A phenylalanine on a β-strand, with a lysine and several aliphatic side chains nearby, marks this site on UDP-N-acetylmuramate–alanine ligase from a bacterium of the FCB group. The binder is a nanobody, numbered sequentially along its chain. All structures and binding effects described here come from computation, not experiment.

Target sequence, possibly a single domain: MESLFSYGTLQYRKVQIETFGRILNGTNDILIGYKLKELKIKNQDVINTSGEENHPIIYKTENKSDFIKGILFKVYKEEIILSDKYEACNYKRINLKFQSGKSGWVYVEK

Starting nanobody: QVQLVESGGGLVQAGGSLRLSCAASGRTFSIYSMGWFRQAPGKERESVAAIWLSDGVTHYADSVKGRFTISRDNSKNTVYLQMNSLKPEDTAVYYCAASTNPYDGSIGAYKYWGQGTQVTVSS

Modelled complex:
């Protein structure tokens, strides 16, 4: 099982069903040292799945007073490939440690 | 649209305790989180603690961990900051703030602010 931290549309039931074919189980967690901004998505297939033209994207700030609240989901290794297809070209995926002490995958600004 | 009123500040000796309250009114259904910030003379405003109202998840600045506790009473639209083991360095104006952003906990995400309450810790 892998861990995947979501702070956006992957939390939506519709997105989870269309991307993974199931509802994911997860726990709340906090990522320290990141700030959020909005990214306008131009890929129509992504917009159709999420129902939103603007998606959150996060970037590192080195400031411990900046933090992101999200959900750390448990996923199968092959489901990481599906989430990579959904998140597309504007994000990179890295492994980070959270406030809980758990580690997991996060999509961040390239 | 959202009004925030702080109370509970004052003068206390080092090692003492204070409890701050912040009551929210107006369009409170749009608020995802509330937090406490502080500003000492000549310094920038800094985050102290935050709480997400729906699930109770909390975050604390390193300087206050173990001494301060943020809590909520959703039935009264109120958050509290219990401040124990106070130090002269905790002297500041404390501000309550509220955010409509479900994810971002940075100071820039906080749209609504109270007027502040003075906390003074004497040595």
């Amino acid at each position: 099982m892998e861990s995947l931290f979501s702070y956006g549309t992957l939390q939506y039931r519709k997105v989870q069903i269309e991307t993974f074919g199931r509802i994911l189980n997860g726990t709340n967690d906090i990522l320290i040292g990141y700030k959020l901004k909005e990214l306008k998505i131009k890929n129509q297939d992504v917009i159709n799945t999420s129902g939103e033209e603007n998606h959150p994207i996060i970037y590192k700030t080195e400031n411990k007073s900046d933090f992101i609240k999200g959900i750390l989901f448990k996923v199968y290794k092959e489901e990481i490939i599906l989430s990579d297809k959904y998140e597309a070209c504007n994000y990179k995926r890295i492994n980070l440690k959270f406030q809980s002490g758990k580690s997991g995958w996060v999509y961040v600004e390239k | 649209q959202v009004q925030l009123v702080e109370s509970g500040g004052g003068l206390v000796q080092a090692g003492g305790s204070l409890r701050l309250s912040c009551a929210a009114s107006g369009r409170t259904f749009s608020i995802y989180s509330m937090g406490w910030f502080r500003q000492a003379p000549g310094k920038e405003r800094e985050s102290v603690a935050a709480i997400w109202l729906s699930d109770g998840v909390t975050h604390y600045a390193d300087s206050v961990k173990g001494r301060f506790t943020i809590s909520r009473d959703n039935s009264k639209n109120t958050v509290y900051l219990q401040m124990n083991s106070l130090k002269p360095e905790d002297t500041a104006v404390y501000y309550c703030a509220a955010s409509t952003n479900p994810y971002d906990g940075s100071i820039g995400a906080y749209k609504y602010w109270g007027q502040g309450t003075q906390v003074t810790v004497s040595s």

That phenylalanine is the target's Phe67. The nanobody's CDR2 lies against it and the neighboring Asn28, Ile30, Ile32 and Lys69. CDR3 forms backbone hydrogen bonds with the same strand and reaches the target's Tyr7 and Leu36. Each variant carries a mutation in the nanobody and is compared with the parent, the best design up to that point.

## Leucine at 103

Tyr103Leu, in CDR3, comes out far behind in the prediction. The parent's tyrosine rests against the target's Tyr7, Gly8, Leu36 and Pro56, while its backbone hydrogen-bonds to that of Lys69. With leucine, no reliable binding arrangement emerges. A short, branched side chain probably cannot cover the surface that the flat ring spans.

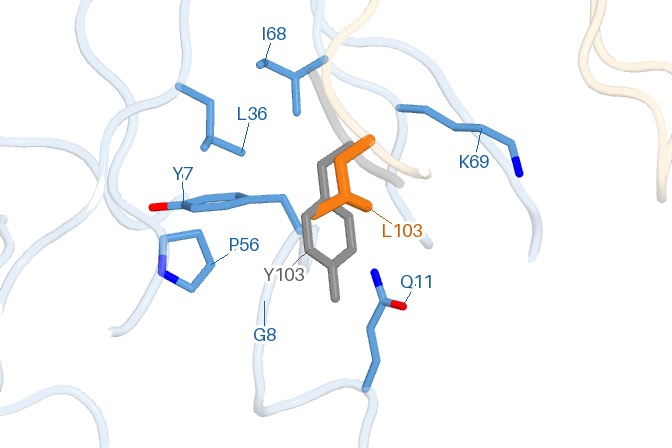
Tyr103Leu near target Tyr7, Gly8, Leu36 and Pro56, with the old side chain gray, the new one orange and target residues blue. In every panel, a dashed line is a polar contact in that particular model; some don't hold up in repeat predictions, and the text doesn't count them.

## Proline at 103

The prediction puts Tyr103Pro far behind the parent, and the complex cannot be modelled with confidence. Proline gives up the tyrosine's reach toward the target's Tyr7 and Pro56. It also constrains the backbone and lacks an amide hydrogen, which may disturb the pairing with target Lys69.

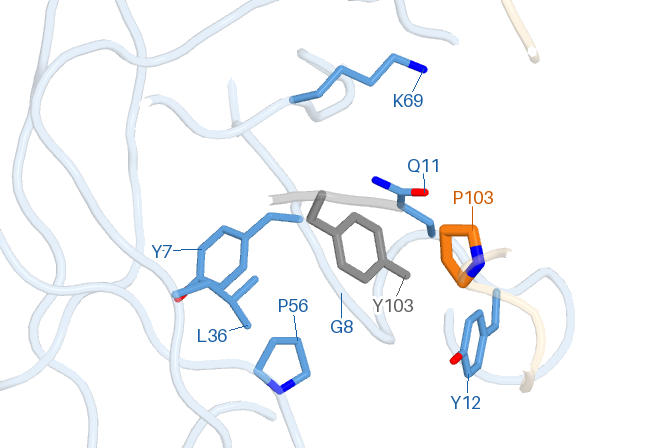
Tyr103Pro laid onto the parent's pose, near target Tyr7, Leu36, Pro56 and Lys69.

## Methionine at 57

Val57Met, in CDR2, comes out about level in the prediction. Valine touches the target's Asn28, Ile30 and Lys69, and methionine keeps these contacts while extending to Asp29. A flexible nonpolar chain seems to fit here, but the extra reach brings no evident benefit, so valine stays.

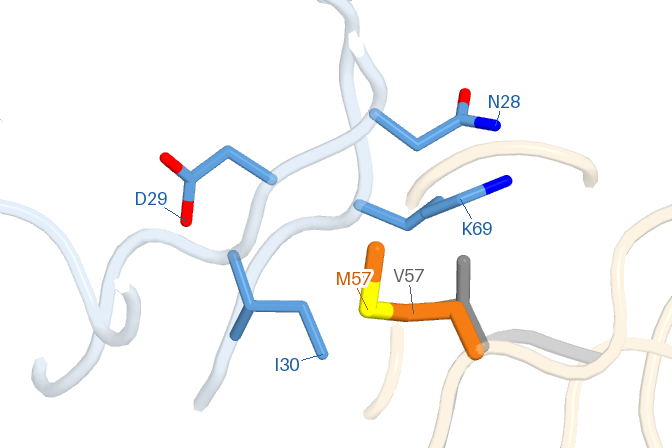
Val57Met beside target Asn28, Asp29, Ile30 and Lys69.

## Phenylalanine at 52

With Trp52Phe, the nanobody comes out ahead in the prediction. Both the old and the new ring lie against the target's Phe67 and Lys69, so the contacts alone do not explain the gain. The smaller ring may settle more easily between an aromatic neighbor and the lysine's hydrocarbon stem. This variant becomes the parent.

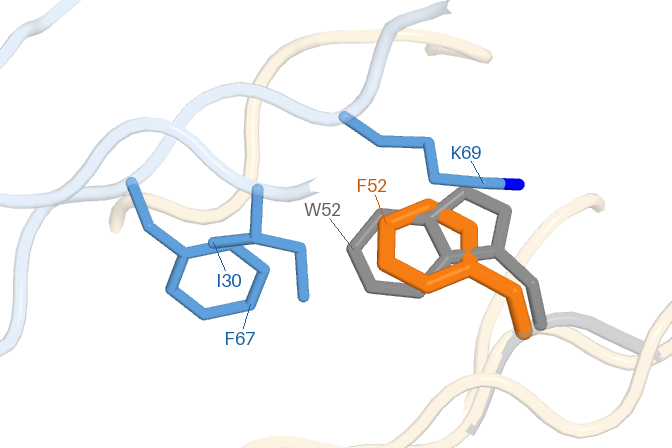
Trp52Phe in CDR2, with target Ile30, Phe67 and Lys69.

## Phenylalanine at 57

Val57Phe falls far behind the new parent in the prediction. The ring meets the same target residues as valine, Asn28, Ile30 and Lys69, but nearby contacts suffer. The nanobody's Thr58 loses its backbone hydrogen bond to target Gln99, and its His59 leaves target Ile32. Rigid bulk may displace CDR2 where flexible methionine can adapt.

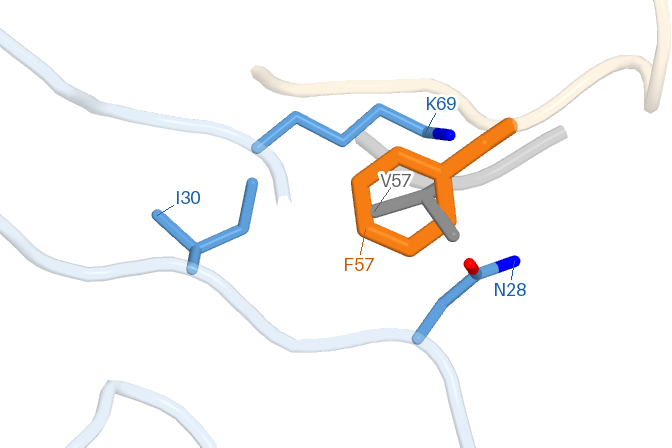
Val57Phe next to target Asn28, Ile30 and Lys69.

## Glutamate at 57

Val57Glu ends up far behind in the prediction, without a dependable model of the complex. Although the target's Lys69 might offer a salt bridge, the mutation also replaces valine's nonpolar contact with target Ile30 and brings negative charge near target Asp29. Since methionine is tolerated, charge is a likelier problem than length.

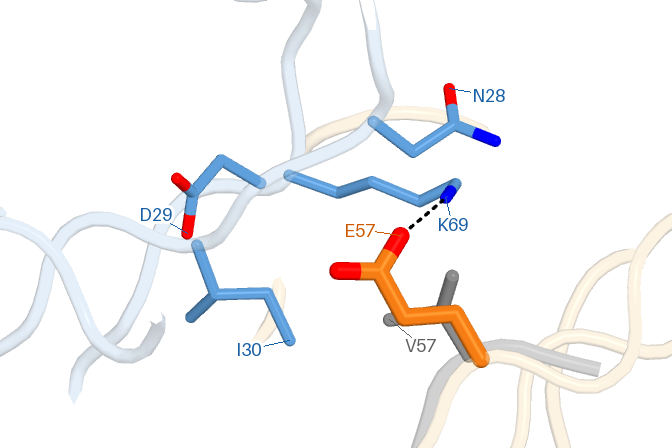
Val57Glu among target Asn28, Asp29, Ile30 and Lys69.

## Glutamine at 104

In the prediction, Asp104Gln comes out far behind. The parent's aspartate touches the target's Leu36, whereas the variant yields no trustworthy placement. Position 104 sits between the CDR3 residues that pair with the target's backbone, so a longer, neutral side chain might unsettle this stretch of loop.

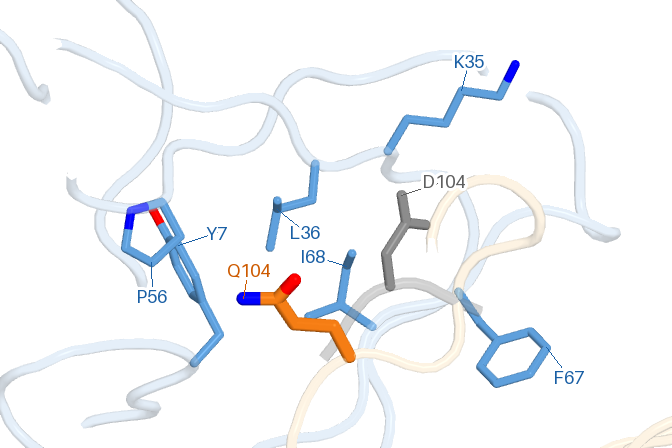
Asp104Gln near target Lys35, Leu36, Phe67 and Ile68.

## Glutamate at 104

Asp104Glu lands far behind in the prediction. Glutamate retains aspartate's contact with target Leu36, adds a hydrogen bond to that residue's backbone and reaches target Ile68. The nanobody's Ser106 also gains a hydrogen bond to target Asp66, while its Tyr103 loses touch with target Gly8.

These mostly added contacts do not account for so large a setback, though the longer chain may shift the tyrosine. Preserving the charge is evidently not enough.

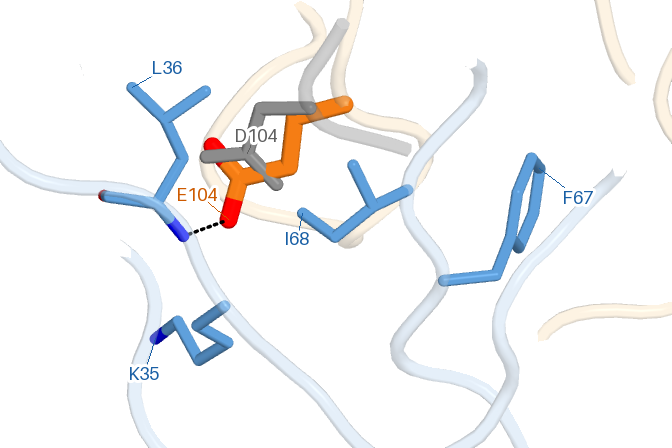
Asp104Glu with target Lys35, Leu36, Phe67 and Ile68.

## Serine at 55

Asp55Ser, in CDR2, moves ahead of the parent in the prediction. Aspartate makes a hydrogen bond to the target's Asn28 and a salt bridge to Lys69. Serine simply rests against Asn28, and the nanobody's Val57 also loses contact with target Lys69.

Lost contacts offer no direct explanation for a gain. One possibility is that the salt bridge does not repay the cost of stripping water from its charged groups. Ser55 joins Phe52 in the parent.

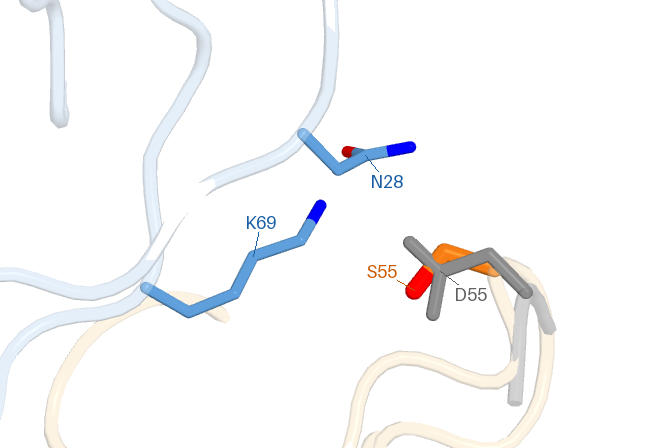
Asp55Ser beside target Asn28 and Lys69.

## Leucine at 104

The prediction leaves Asp104Leu far behind, with no convincing bound arrangement. Aspartate's partner is the target's Leu36, so a hydrophobic replacement might seem a natural match. The result suggests that the compact carboxylate matters for something beyond that contact, perhaps the shape of CDR3.

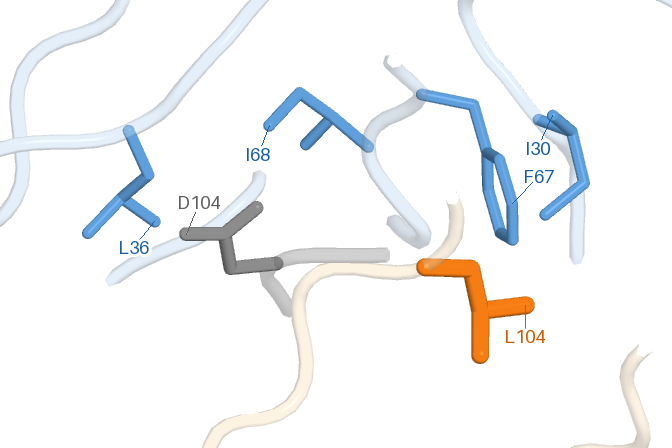
Asp104Leu laid onto the parent's pose, near target Leu36, Phe67 and Ile68.

## Threonine at 59

His59Thr, in CDR2, trails far behind in the prediction. The parent's histidine lies against the target's Ile32 and Phe67, but with threonine the nanobody's placement becomes uncertain. Threonine is shorter and has no flat face, so it probably cannot span these nonpolar neighbors.

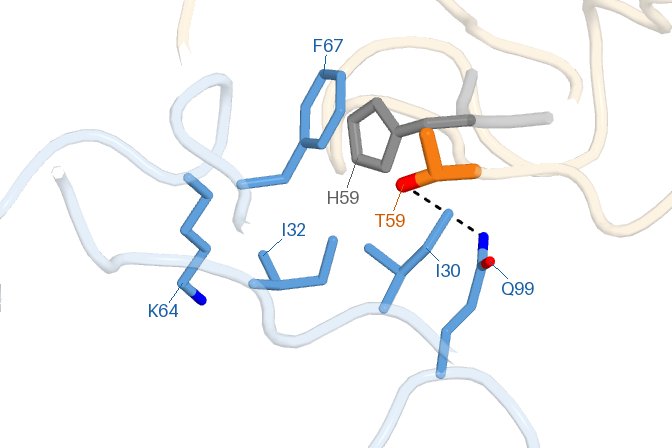
His59Thr near target Ile30, Ile32, Phe67 and Gln99.

## Leucine at 52

Phe52Leu comes out far behind in the prediction. Leucine keeps the contact with the target's Lys69 but loses the ring's contact with Phe67. Elsewhere, the nanobody's Ala50 meets target Phe67, its Ser33 and the backbone of its Asn101 hydrogen-bond to target Lys69, and its Ser106 leaves target Asp66.

The new contacts apparently fail to compensate. Together with the tryptophan comparison, this points to a preference for a modestly sized aromatic ring at position 52.

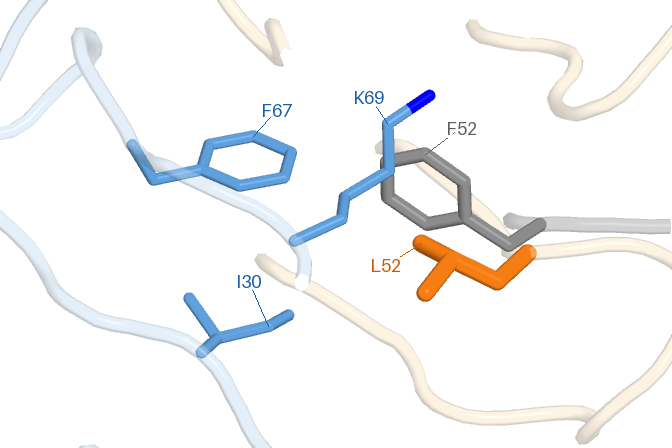
Phe52Leu with target Ile30, Phe67 and Lys69.

## Phenylalanine at 104

Asp104Phe finishes far behind in the prediction, and no credible complex is obtained. A large ring replaces the small acid beside the target's Leu36. Amide, acid, aliphatic and aromatic replacements have now all fared poorly. Each is bulkier than aspartate, which suggests limited room, a role in shaping the loop, or both.

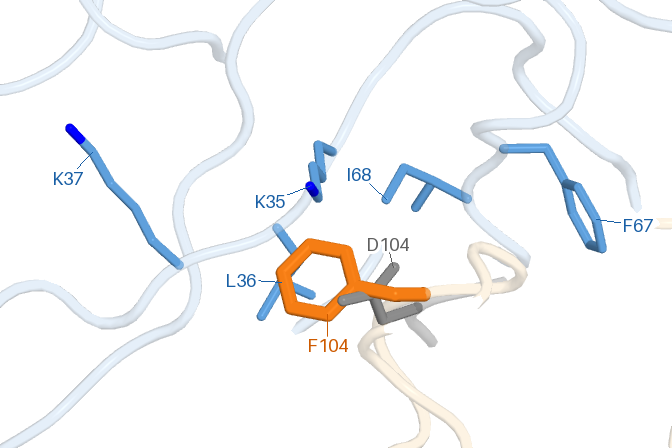
Asp104Phe laid onto the parent's pose, near target Lys35, Leu36, Phe67 and Ile68.

## Isoleucine at 59

For His59Ile, the prediction is far behind the parent, with the binding mode unresolved. Isoleucine is nonpolar like histidine's partners, target Ile32 and Phe67, but shares threonine's branching next to the backbone. Both results suggest that the flat shape of the ring matters more here than hydrophobicity.

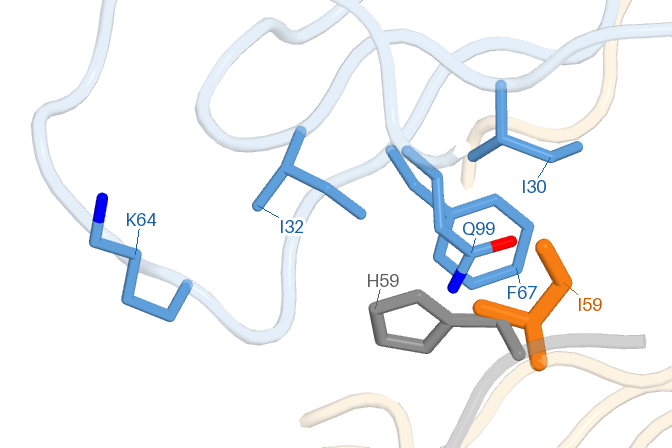
His59Ile near target Ile30, Ile32, Phe67 and Gln99.

## Leucine at 102

Pro102Leu, in CDR3, drops far behind in the prediction and gives no well-defined complex. Proline only grazes the target's Lys69, so direct contact hardly explains the loss. Its constrained backbone may instead hold the adjacent Tyr103 of the nanobody in position.

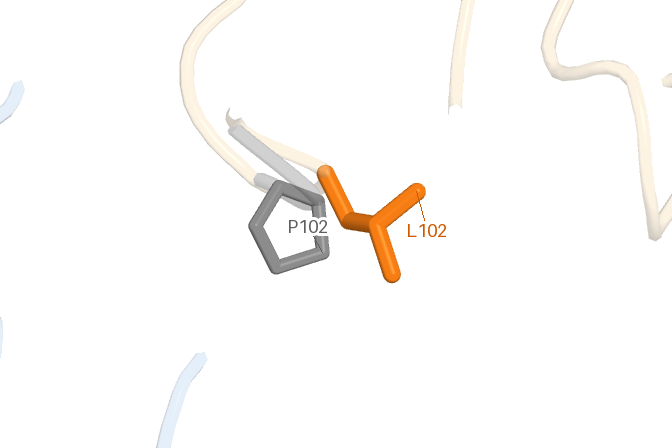
Pro102Leu laid onto the parent's pose, with no target residue close enough to be drawn.

## Methionine at 103

Tyr103Met comes out far behind in the prediction. Methionine preserves the backbone hydrogen bond with target Lys69 and still touches target Tyr7 and Leu36, but it gives up the tyrosine's contacts with Gly8 and Pro56. Alongside leucine and proline, this suggests that the patch needs the breadth and reach of the tyrosine ring.

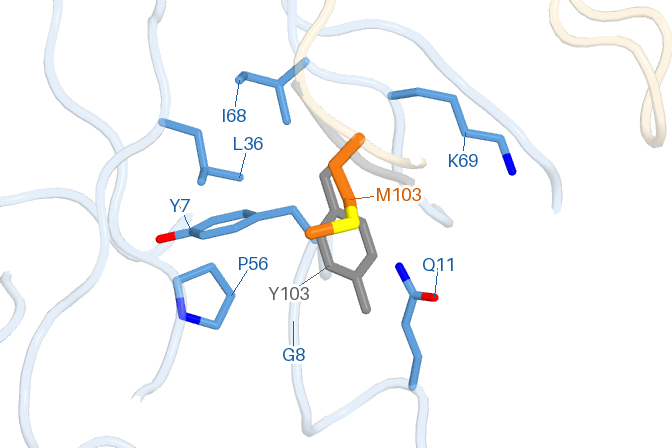
Tyr103Met near target Tyr7, Gly8, Leu36, Pro56 and Lys69.

## The resulting nanobody

The best design carries Trp52Phe and Asp55Ser, both in CDR2. It comes out far ahead of the starting nanobody in the prediction, and its interface is modelled with confidence.

Final sequence: QVQLVESGGGLVQAGGSLRLSCAASGRTFSIYSMGWFRQAPGKERESVAAIFLSSGVTHYADSVKGRFTISRDNSKNTVYLQMNSLKPEDTAVYYCAASTNPYDGSIGAYKYWGQGTQVTVSS

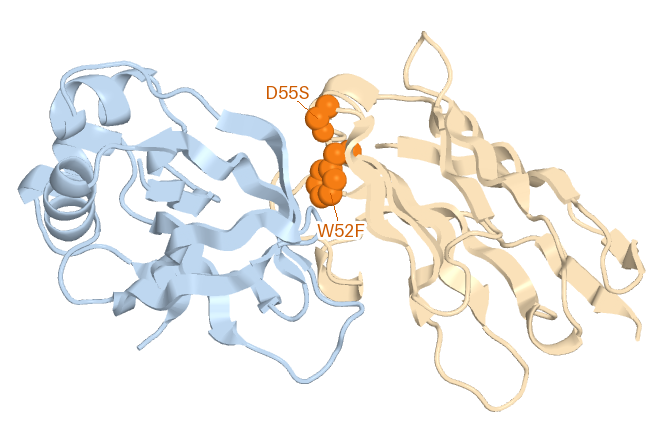
The whole final complex, with the target pale blue, the nanobody pale orange and the Trp52Phe and Asp55Ser side chains as orange spheres.

## What the site asks of a binder

The predictions favor flat rings at the main packing positions: the nanobody's Phe52 against target Phe67 and Lys69, His59 against target Ile32 and Phe67, and Tyr103 across target Tyr7, Gly8, Leu36 and Pro56. Every nonaromatic replacement tried at these positions falls far behind, and at 52 phenylalanine is preferred to tryptophan.

Near the target's Asn28 and Ile30, the predictions favor small, neutral serine over aspartate at 55, and valine or flexible methionine at 57. In CDR3 they favor keeping Pro102 and Asp104, probably to support the backbone pairing of the nanobody's Tyr103 and Gly105 with target Lys69 and Phe67. The model also retains the nanobody's Thr58 against target Gln99, Asp62 in a salt bridge with target Lys64, and Ser106 against target Lys35 and Asp66, though no variant tests these positions directly.

The changes to avoid, by these predictions, are removing the rings or the proline, placing a rigid ring or negative charge at 57, and enlarging 104. On this surface, a side chain of the right shape appears to count for more than an added hydrogen bond or salt bridge.